Reshaping a nanobody against a bacterial DUF1330 protein

The target is a bacterial DUF1330 domain-containing protein.

Target sequence: MKAYWIALYKRIDSQENLKNYGAKVTGIIKSYGGKPLVRGGKFETLEGETYPRTVIWEFPNYEQAMKCHDSKEYQDGWAIARDTTERNLQIVEGFSTE

Starting nanobody, numbered sequentially along the chain: QVQLQESGGGLVQAGGSLRLSCAVSGSSFSASDMDWYRQAPGKQRELVASLGEGDVTHYADSVKGRFTITRDNAKNTVYLQMNSLKPEDTAVYYCHAEYDYSGSGRPGGEYWGQGTQVTVSS

All structures and binding outcomes here are computed predictions, not experimental measurements.

The first step combines Asp33Gly and Asp35Tyr in CDR1 with Tyr101Asn and Glu110Gln in CDR3. The three original acids form salt bridges with the target's Arg39, Lys30 and Lys35, respectively, while Tyr101 lies against its Gly41 and Lys42. Predicted affinity stays about level, so the starting design remains the baseline. The nanobody shifts and Tyr35 settles against the target's Thr26 and Lys30, perhaps offsetting the lost charge pairs.

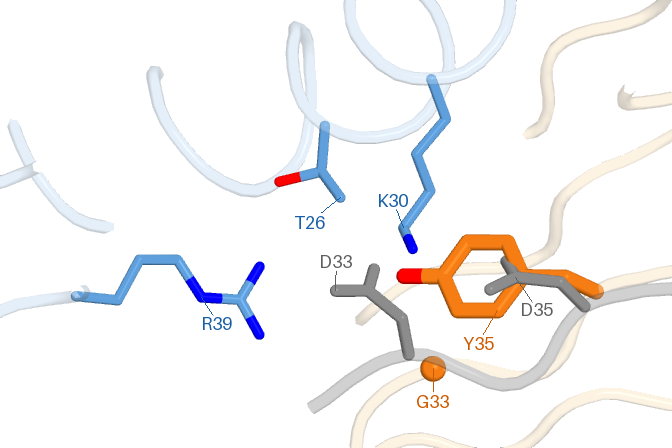
Asp35Tyr and Asp33Gly near the target's Thr26, Lys30 and Arg39, with old side chains gray, new ones orange and target residues blue. Here and below, any dashes link polar atoms that lie close in one sampled model; the text goes by what most predictions agree on, which may be fewer bonds.

Next come Arg106Leu and Glu110Asp, both in CDR3. Arg106 has no steady contact, whereas Glu110 pairs with the target's Lys35. The variant ranks worse, and no reliable bound structure emerges. The shorter aspartate may struggle to reach the lysine, though either substitution could be responsible.

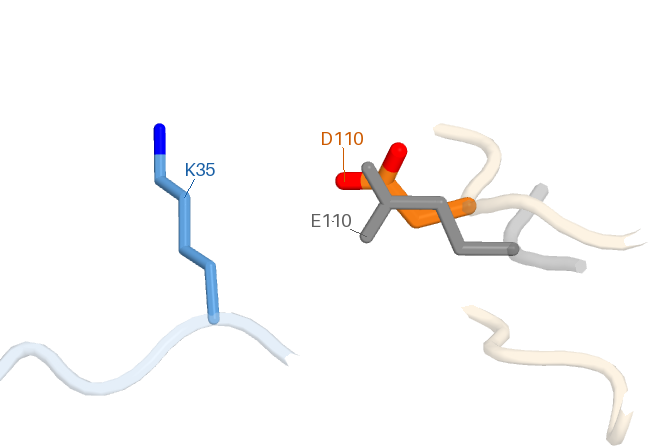
Glu110Asp beside the target's Lys35.

Asp35Thr and Asp100Gly replace the acid paired with the target's Lys30 and a CDR3 acid that touches its Arg39 and bridges to its Arg53. This design is predicted to bind far more weakly. Its placement is uncertain, but removing two negative charges opposite a positive surface is a plausible cause.

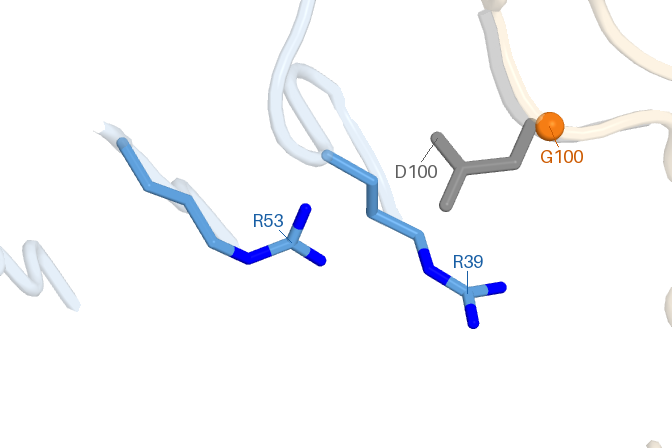
Asp100Gly with the target's Arg39 and Arg53.

Glu98Trp and Asp100Glu also alter CDR3. Glu98 bridges to the target's Lys30 and Arg39 and touches its Pro36, while Asp100 meets its Arg39 and Arg53. The ranking hardly moves. Glu100 keeps the aspartate's contacts and Trp98 rests on the target's Pro36 and Arg39, suggesting that the salt bridges from position 98 are replaceable.

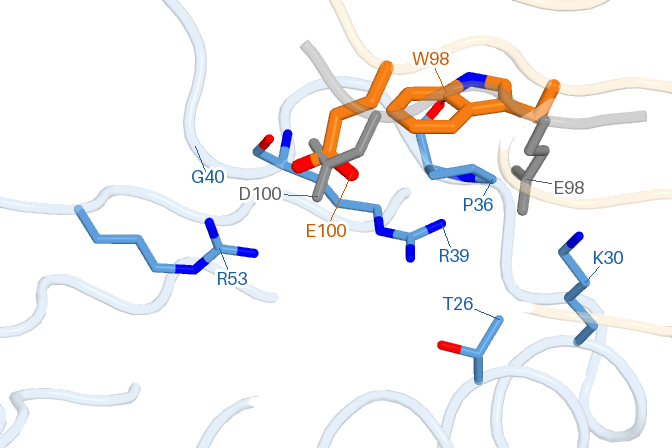
Glu98Trp and Asp100Glu among the target's Lys30, Pro36, Arg39 and Arg53.

The following step pairs Glu53Asn in CDR2 with Glu98Val. Glu53 forms a salt bridge with the target's Lys19, and Glu98 with its Lys30 and Arg39. Predicted affinity rises sharply, making this the new baseline.

The new side chains do little directly: Asn53 grazes the target's Ala23, and Val98 only brushes its Lys30, Pro36 and Arg39. However, the binder's Asp33 now bridges to both Lys30 and Arg39, and Asp100 pairs with Arg39. A small neutral residue at 98 may relieve crowding among acids that compete for the same partners.

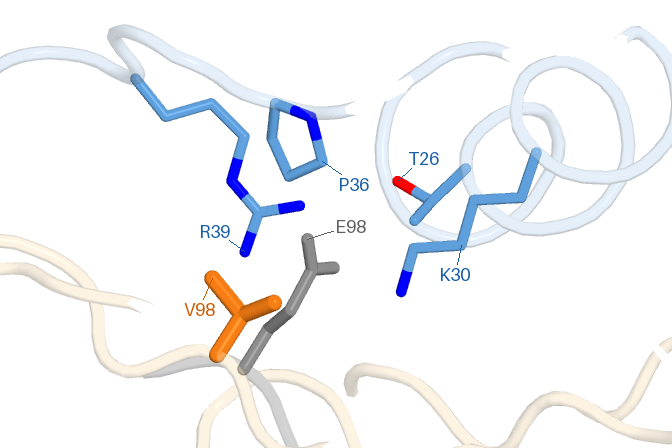
Glu98Val near the target's Lys30, Pro36 and Arg39.

Asp33Glu and Asp100Leu then change the two acids sharing the target's Arg39, the first of which also holds its Lys30. The pair is predicted to impair binding. Glu33 keeps both bridges, but Leu100 merely leans on the arginine, and the binder's Tyr101 loses the target's Gly41 and Lys42. The missing charge at 100 is the likelier culprit.

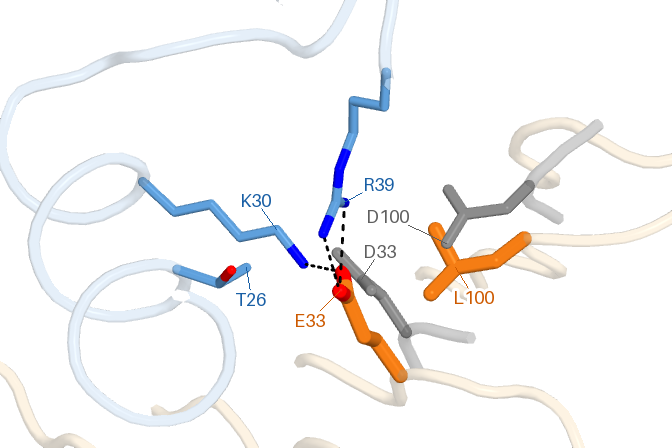
Asp33Glu and Asp100Leu with the target's Lys30 and Arg39.

Gly54Leu adds a side chain at a CDR2 position with no steady target contact. The prediction is essentially unchanged, and the baseline keeps its glycine. Leu54 does reach Lys19 and Ala23 on the target's helix, a reminder that extra contact need not bring a gain.

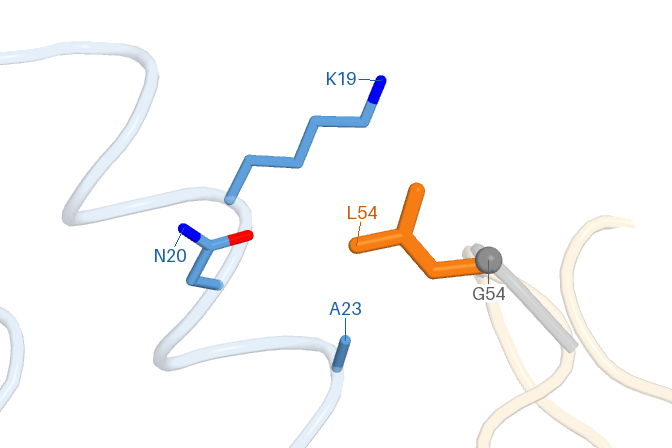
Gly54Leu beside the target's Lys19, Asn20 and Ala23.

Asp35Leu and Tyr101Gly replace an acid bridging to the target's Lys30 and a ring lying against its Gly41 and Lys42. The variant comes out far behind in the prediction. Gly101 makes a backbone hydrogen bond with the target's Arg39, but the nanobody shifts, Leu35 only skims Lys30, and the binder's Asp33 and Glu110 lose their lysine partners. This loss of several charge pairs probably outweighs the new bond.

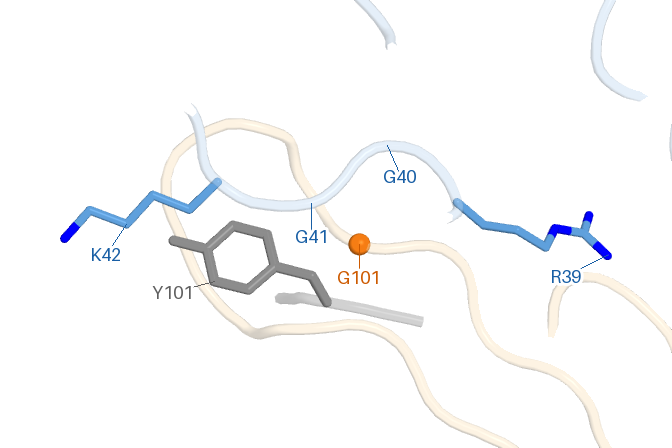
Tyr101Gly alongside the target's Arg39, Gly40, Gly41 and Lys42.

Asn53Glu restores the original CDR2 residue, together with Ser104Gly in CDR3. Asn53 only grazes the target's Ala23, and Ser104 has no steady partner. The design ranks about the same and is not carried forward. Glu53 touches the target's Lys19 without a salt bridge. Since undoing the change at 53 appears to cost little, Val98 probably supplied most of the earlier gain.

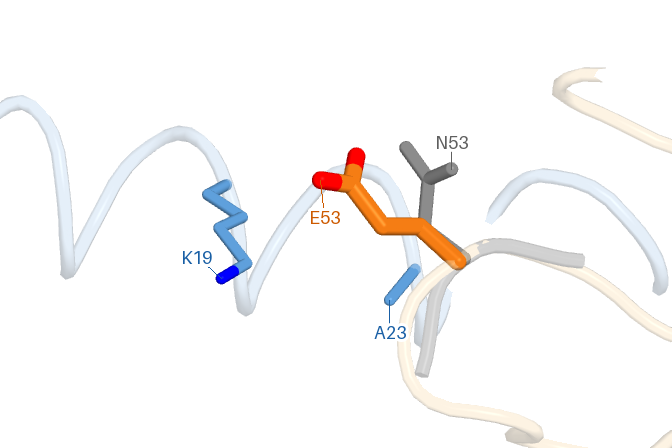
Asn53Glu near the target's Lys19 and Ala23.

Asp33Phe, on its own, puts an aromatic ring in place of the acid bridging the target's Lys30 and Arg39. Predicted affinity falls steeply, with no dependable bound structure. Glycine was tolerated here in the first step, while Glu98 still served both target residues. With that acid gone, the charge at 33 seems to matter much more, though the ring's bulk may also hurt.

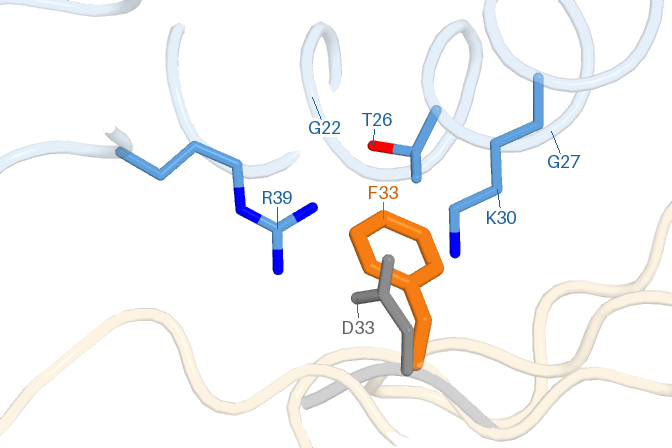
Asp33Phe, overlaid on the baseline's pose, near the target's Thr26, Lys30 and Arg39.

Ser50Phe enlarges a CDR2 residue that makes only glancing contact with the target's Gly27 and Lys30. It is predicted to bind more tightly and becomes the baseline. Phe50 lies against the target's Thr26 and Gly27. Glycine has no side chain, so the ring probably fills space over the helix that serine left empty.

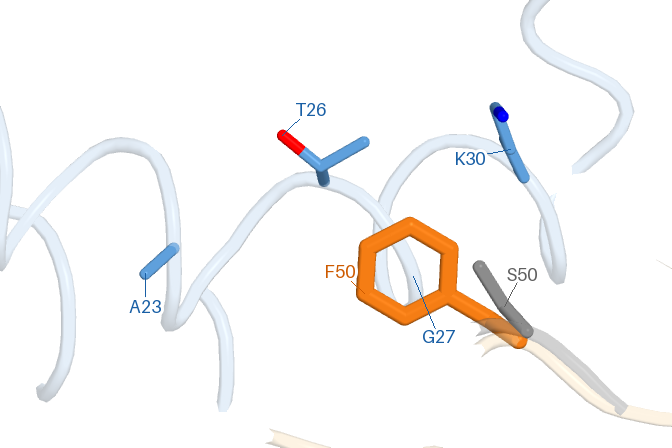
Ser50Phe facing the target's Ala23, Thr26, Gly27 and Lys30.

Asp33Gln comes with His58Val in CDR2. Asp33 holds the target's Lys30 and Arg39, and His58 covers its Gly27 and Ile28. The result ranks far worse and cannot be placed reliably on the target. Glutamine cannot form salt bridges and valine offers less reach than histidine, so both may contribute.

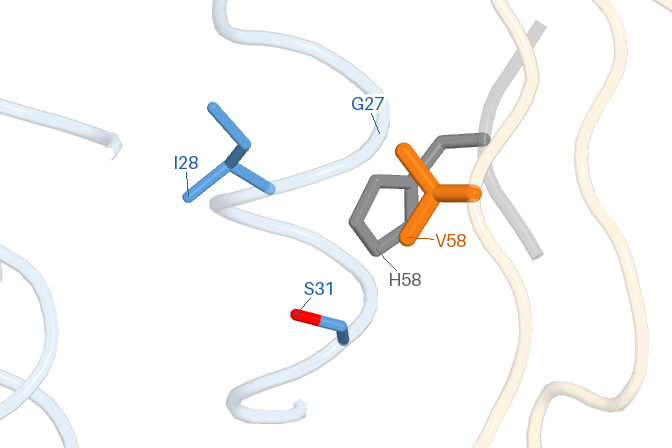
His58Val by the target's Gly27, Ile28 and Ser31.

Val56Tyr and His58Tyr enlarge two CDR2 residues, which touch the target's Ala23 and its Gly27 and Ile28, respectively. The prediction shows a large drop in affinity. Tyr56 adds the target's Lys24, Tyr58 trades its Ile28 for Ser31, and the binder's framework residue Leu47 loses Ser31. Two large rings may fit poorly along the helix, but these modest contact changes do not explain the size of the drop.

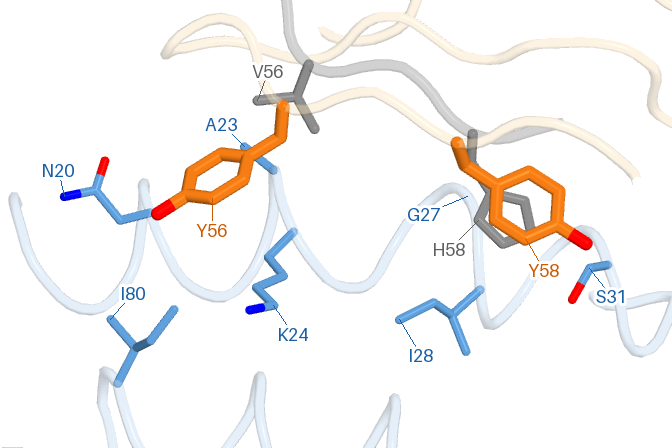
His58Tyr and Val56Tyr along the target's Ala23, Lys24, Gly27, Ile28 and Ser31.

Another step brings together Ser28Thr, Asp33Glu, Phe50His and Gly54Leu. Ser28 in CDR1 and Gly54 have no steady contacts, Asp33 bridges the target's Lys30 and Arg39, and Phe50 covers its Thr26 and Gly27. The combination comes out ahead in the prediction, and all four enter the baseline.

Glu33 retains both bridges and adds the target's Thr26. His50 keeps the phenylalanine's contacts while hydrogen bonding to the target's Lys30, and Leu54 spreads across its Lys19, Asn20 and Ala23. Thr28 stays out of contact. A ring that can also hydrogen bond may suit this spot, but no single substitution can be credited, and Leu54 alone made little difference earlier.

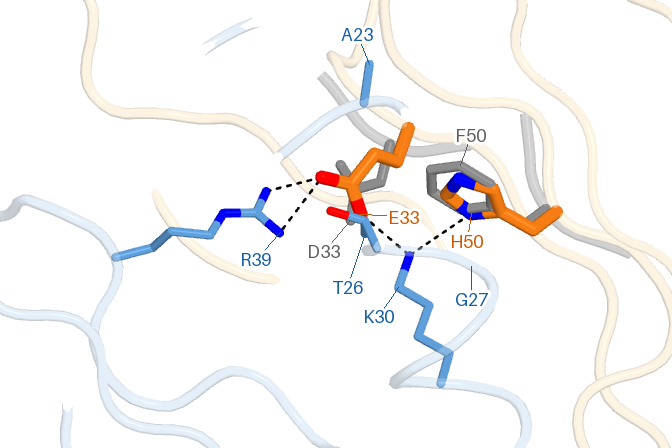
Phe50His and Asp33Glu with the target's Thr26, Gly27, Lys30 and Arg39.

Glu33Ser, Asp35Asn, Asp100Gly and Tyr101Trp replace the three acids gathered around the target's Lys30 and Arg39, plus the tyrosine on its Gly41. Together they are predicted to impair binding severely. No trustworthy complex emerges, most likely because that basic pair is left without its countercharges.

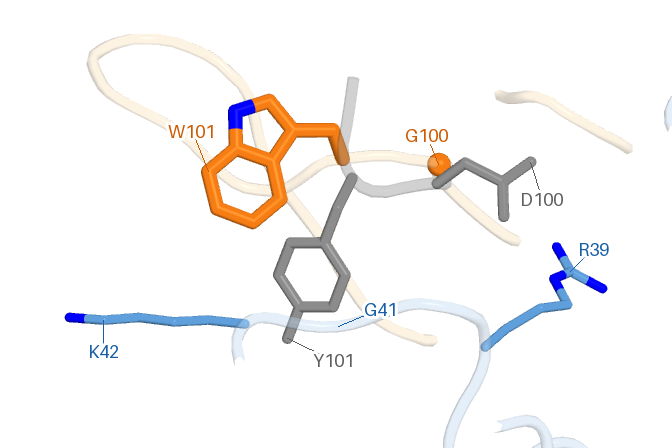
Tyr101Trp and Asp100Gly, overlaid on the baseline's pose, near the target's Arg39, Gly41 and Lys42.

Glu33Leu changes only the residue that touches the target's Thr26 and bridges its Lys30 and Arg39. This variant is predicted to bind much more weakly. Leu33 still touches Thr26 and Arg39, but both bridges disappear, as does the hydrogen bond from the binder's His50 to Lys30. Hydrophobic contact seems a poor replacement for charge here.

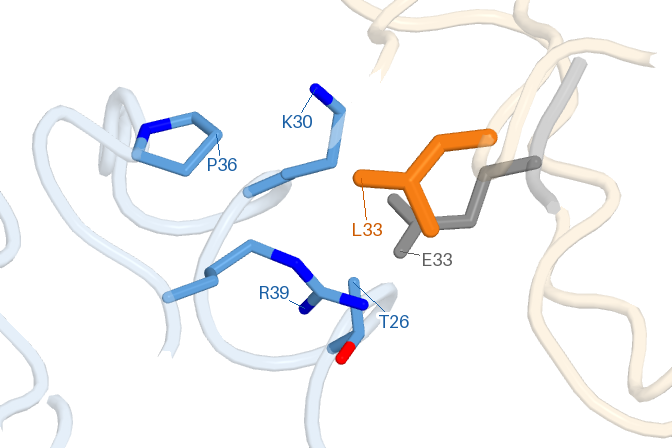
Glu33Leu among the target's Thr26, Lys30, Pro36 and Arg39.

Tyr101Trp is now tried alone, swapping the ring that rests on the target's Gly41. Predicted affinity holds roughly steady, and the baseline stands. Trp101 finds no lasting partner, so this loop contact appears dispensable. That also points to the lost acids as the cause when this substitution accompanied them.

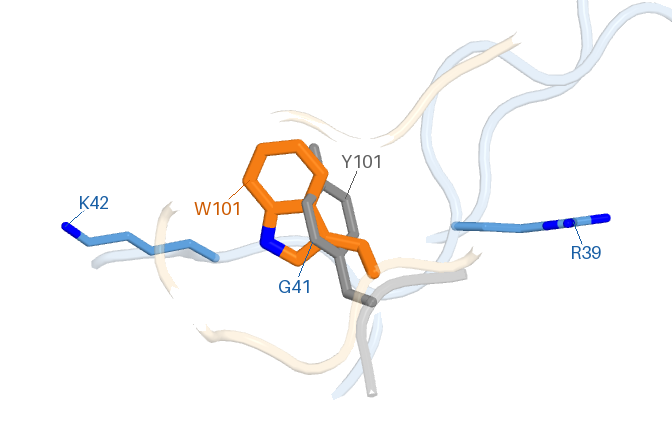
Tyr101Trp near the target's Arg39, Gly41 and Lys42.

Glu110Pro replaces the acid that lies along the target's Lys35 and forms a salt bridge with it. The design ranks worse. Pro110 only brushes the target's Pro36. Both the lost bridge and proline's constraint on the backbone may count, since uncharged glutamine was tolerated here amid the first step's other changes.

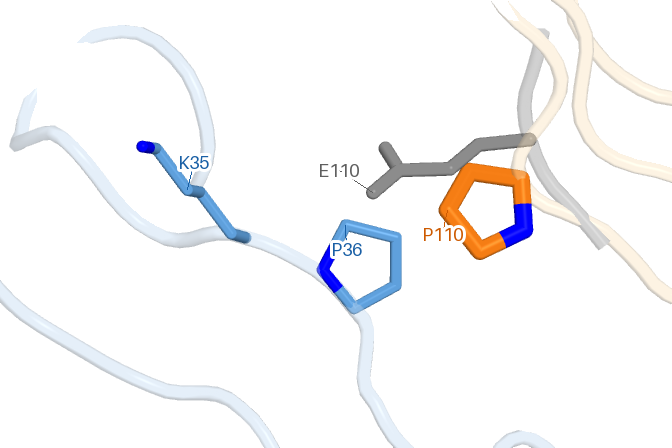
Glu110Pro beside the target's Lys35 and Pro36.

The best design overall carries Ser28Thr, Asp33Glu, Ser50His, Glu53Asn, Gly54Leu and Glu98Val. It is predicted to bind far more tightly than the starting nanobody, with a confidently modelled interface.

Its sequence is: QVQLQESGGGLVQAGGSLRLSCAVSGSTFSASEMDWYRQAPGKQRELVAHLGNLDVTHYADSVKGRFTITRDNAKNTVYLQMNSLKPEDTAVYYCHAVYDYSGSGRPGGEYWGQGTQVTVSS

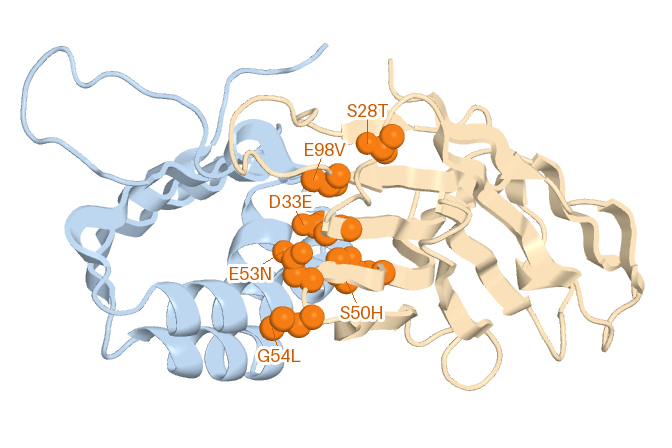
The final complex, with the target pale blue, the binder pale orange and side chains that differ from the start as orange spheres.

The predictions favor a binder that meets the target's Lys30 and Arg39 with well-placed acids. Position 33 has the clearest need for aspartate or glutamate once 98 is neutral. Aspartate at 35 and an acid at 100 look worth keeping, although they were only changed alongside other residues and one variant tolerated Tyr35. At 98 a small neutral valine is favored over another acid or a bulky tryptophan, and glutamate at 110 suits the target's Lys35.

Along the target's helix, the predictions favor a ring at binder position 50, phenylalanine or histidine, over Thr26 and Gly27. The binder's Leu47, Leu54, Val56 and His58 cover the neighboring surface, while positions 53 and 101 appear flexible. The changes to avoid are hydrophobic residues at 33, removing several of the remaining acids at once, paired tyrosines at 56 and 58, and proline at 110.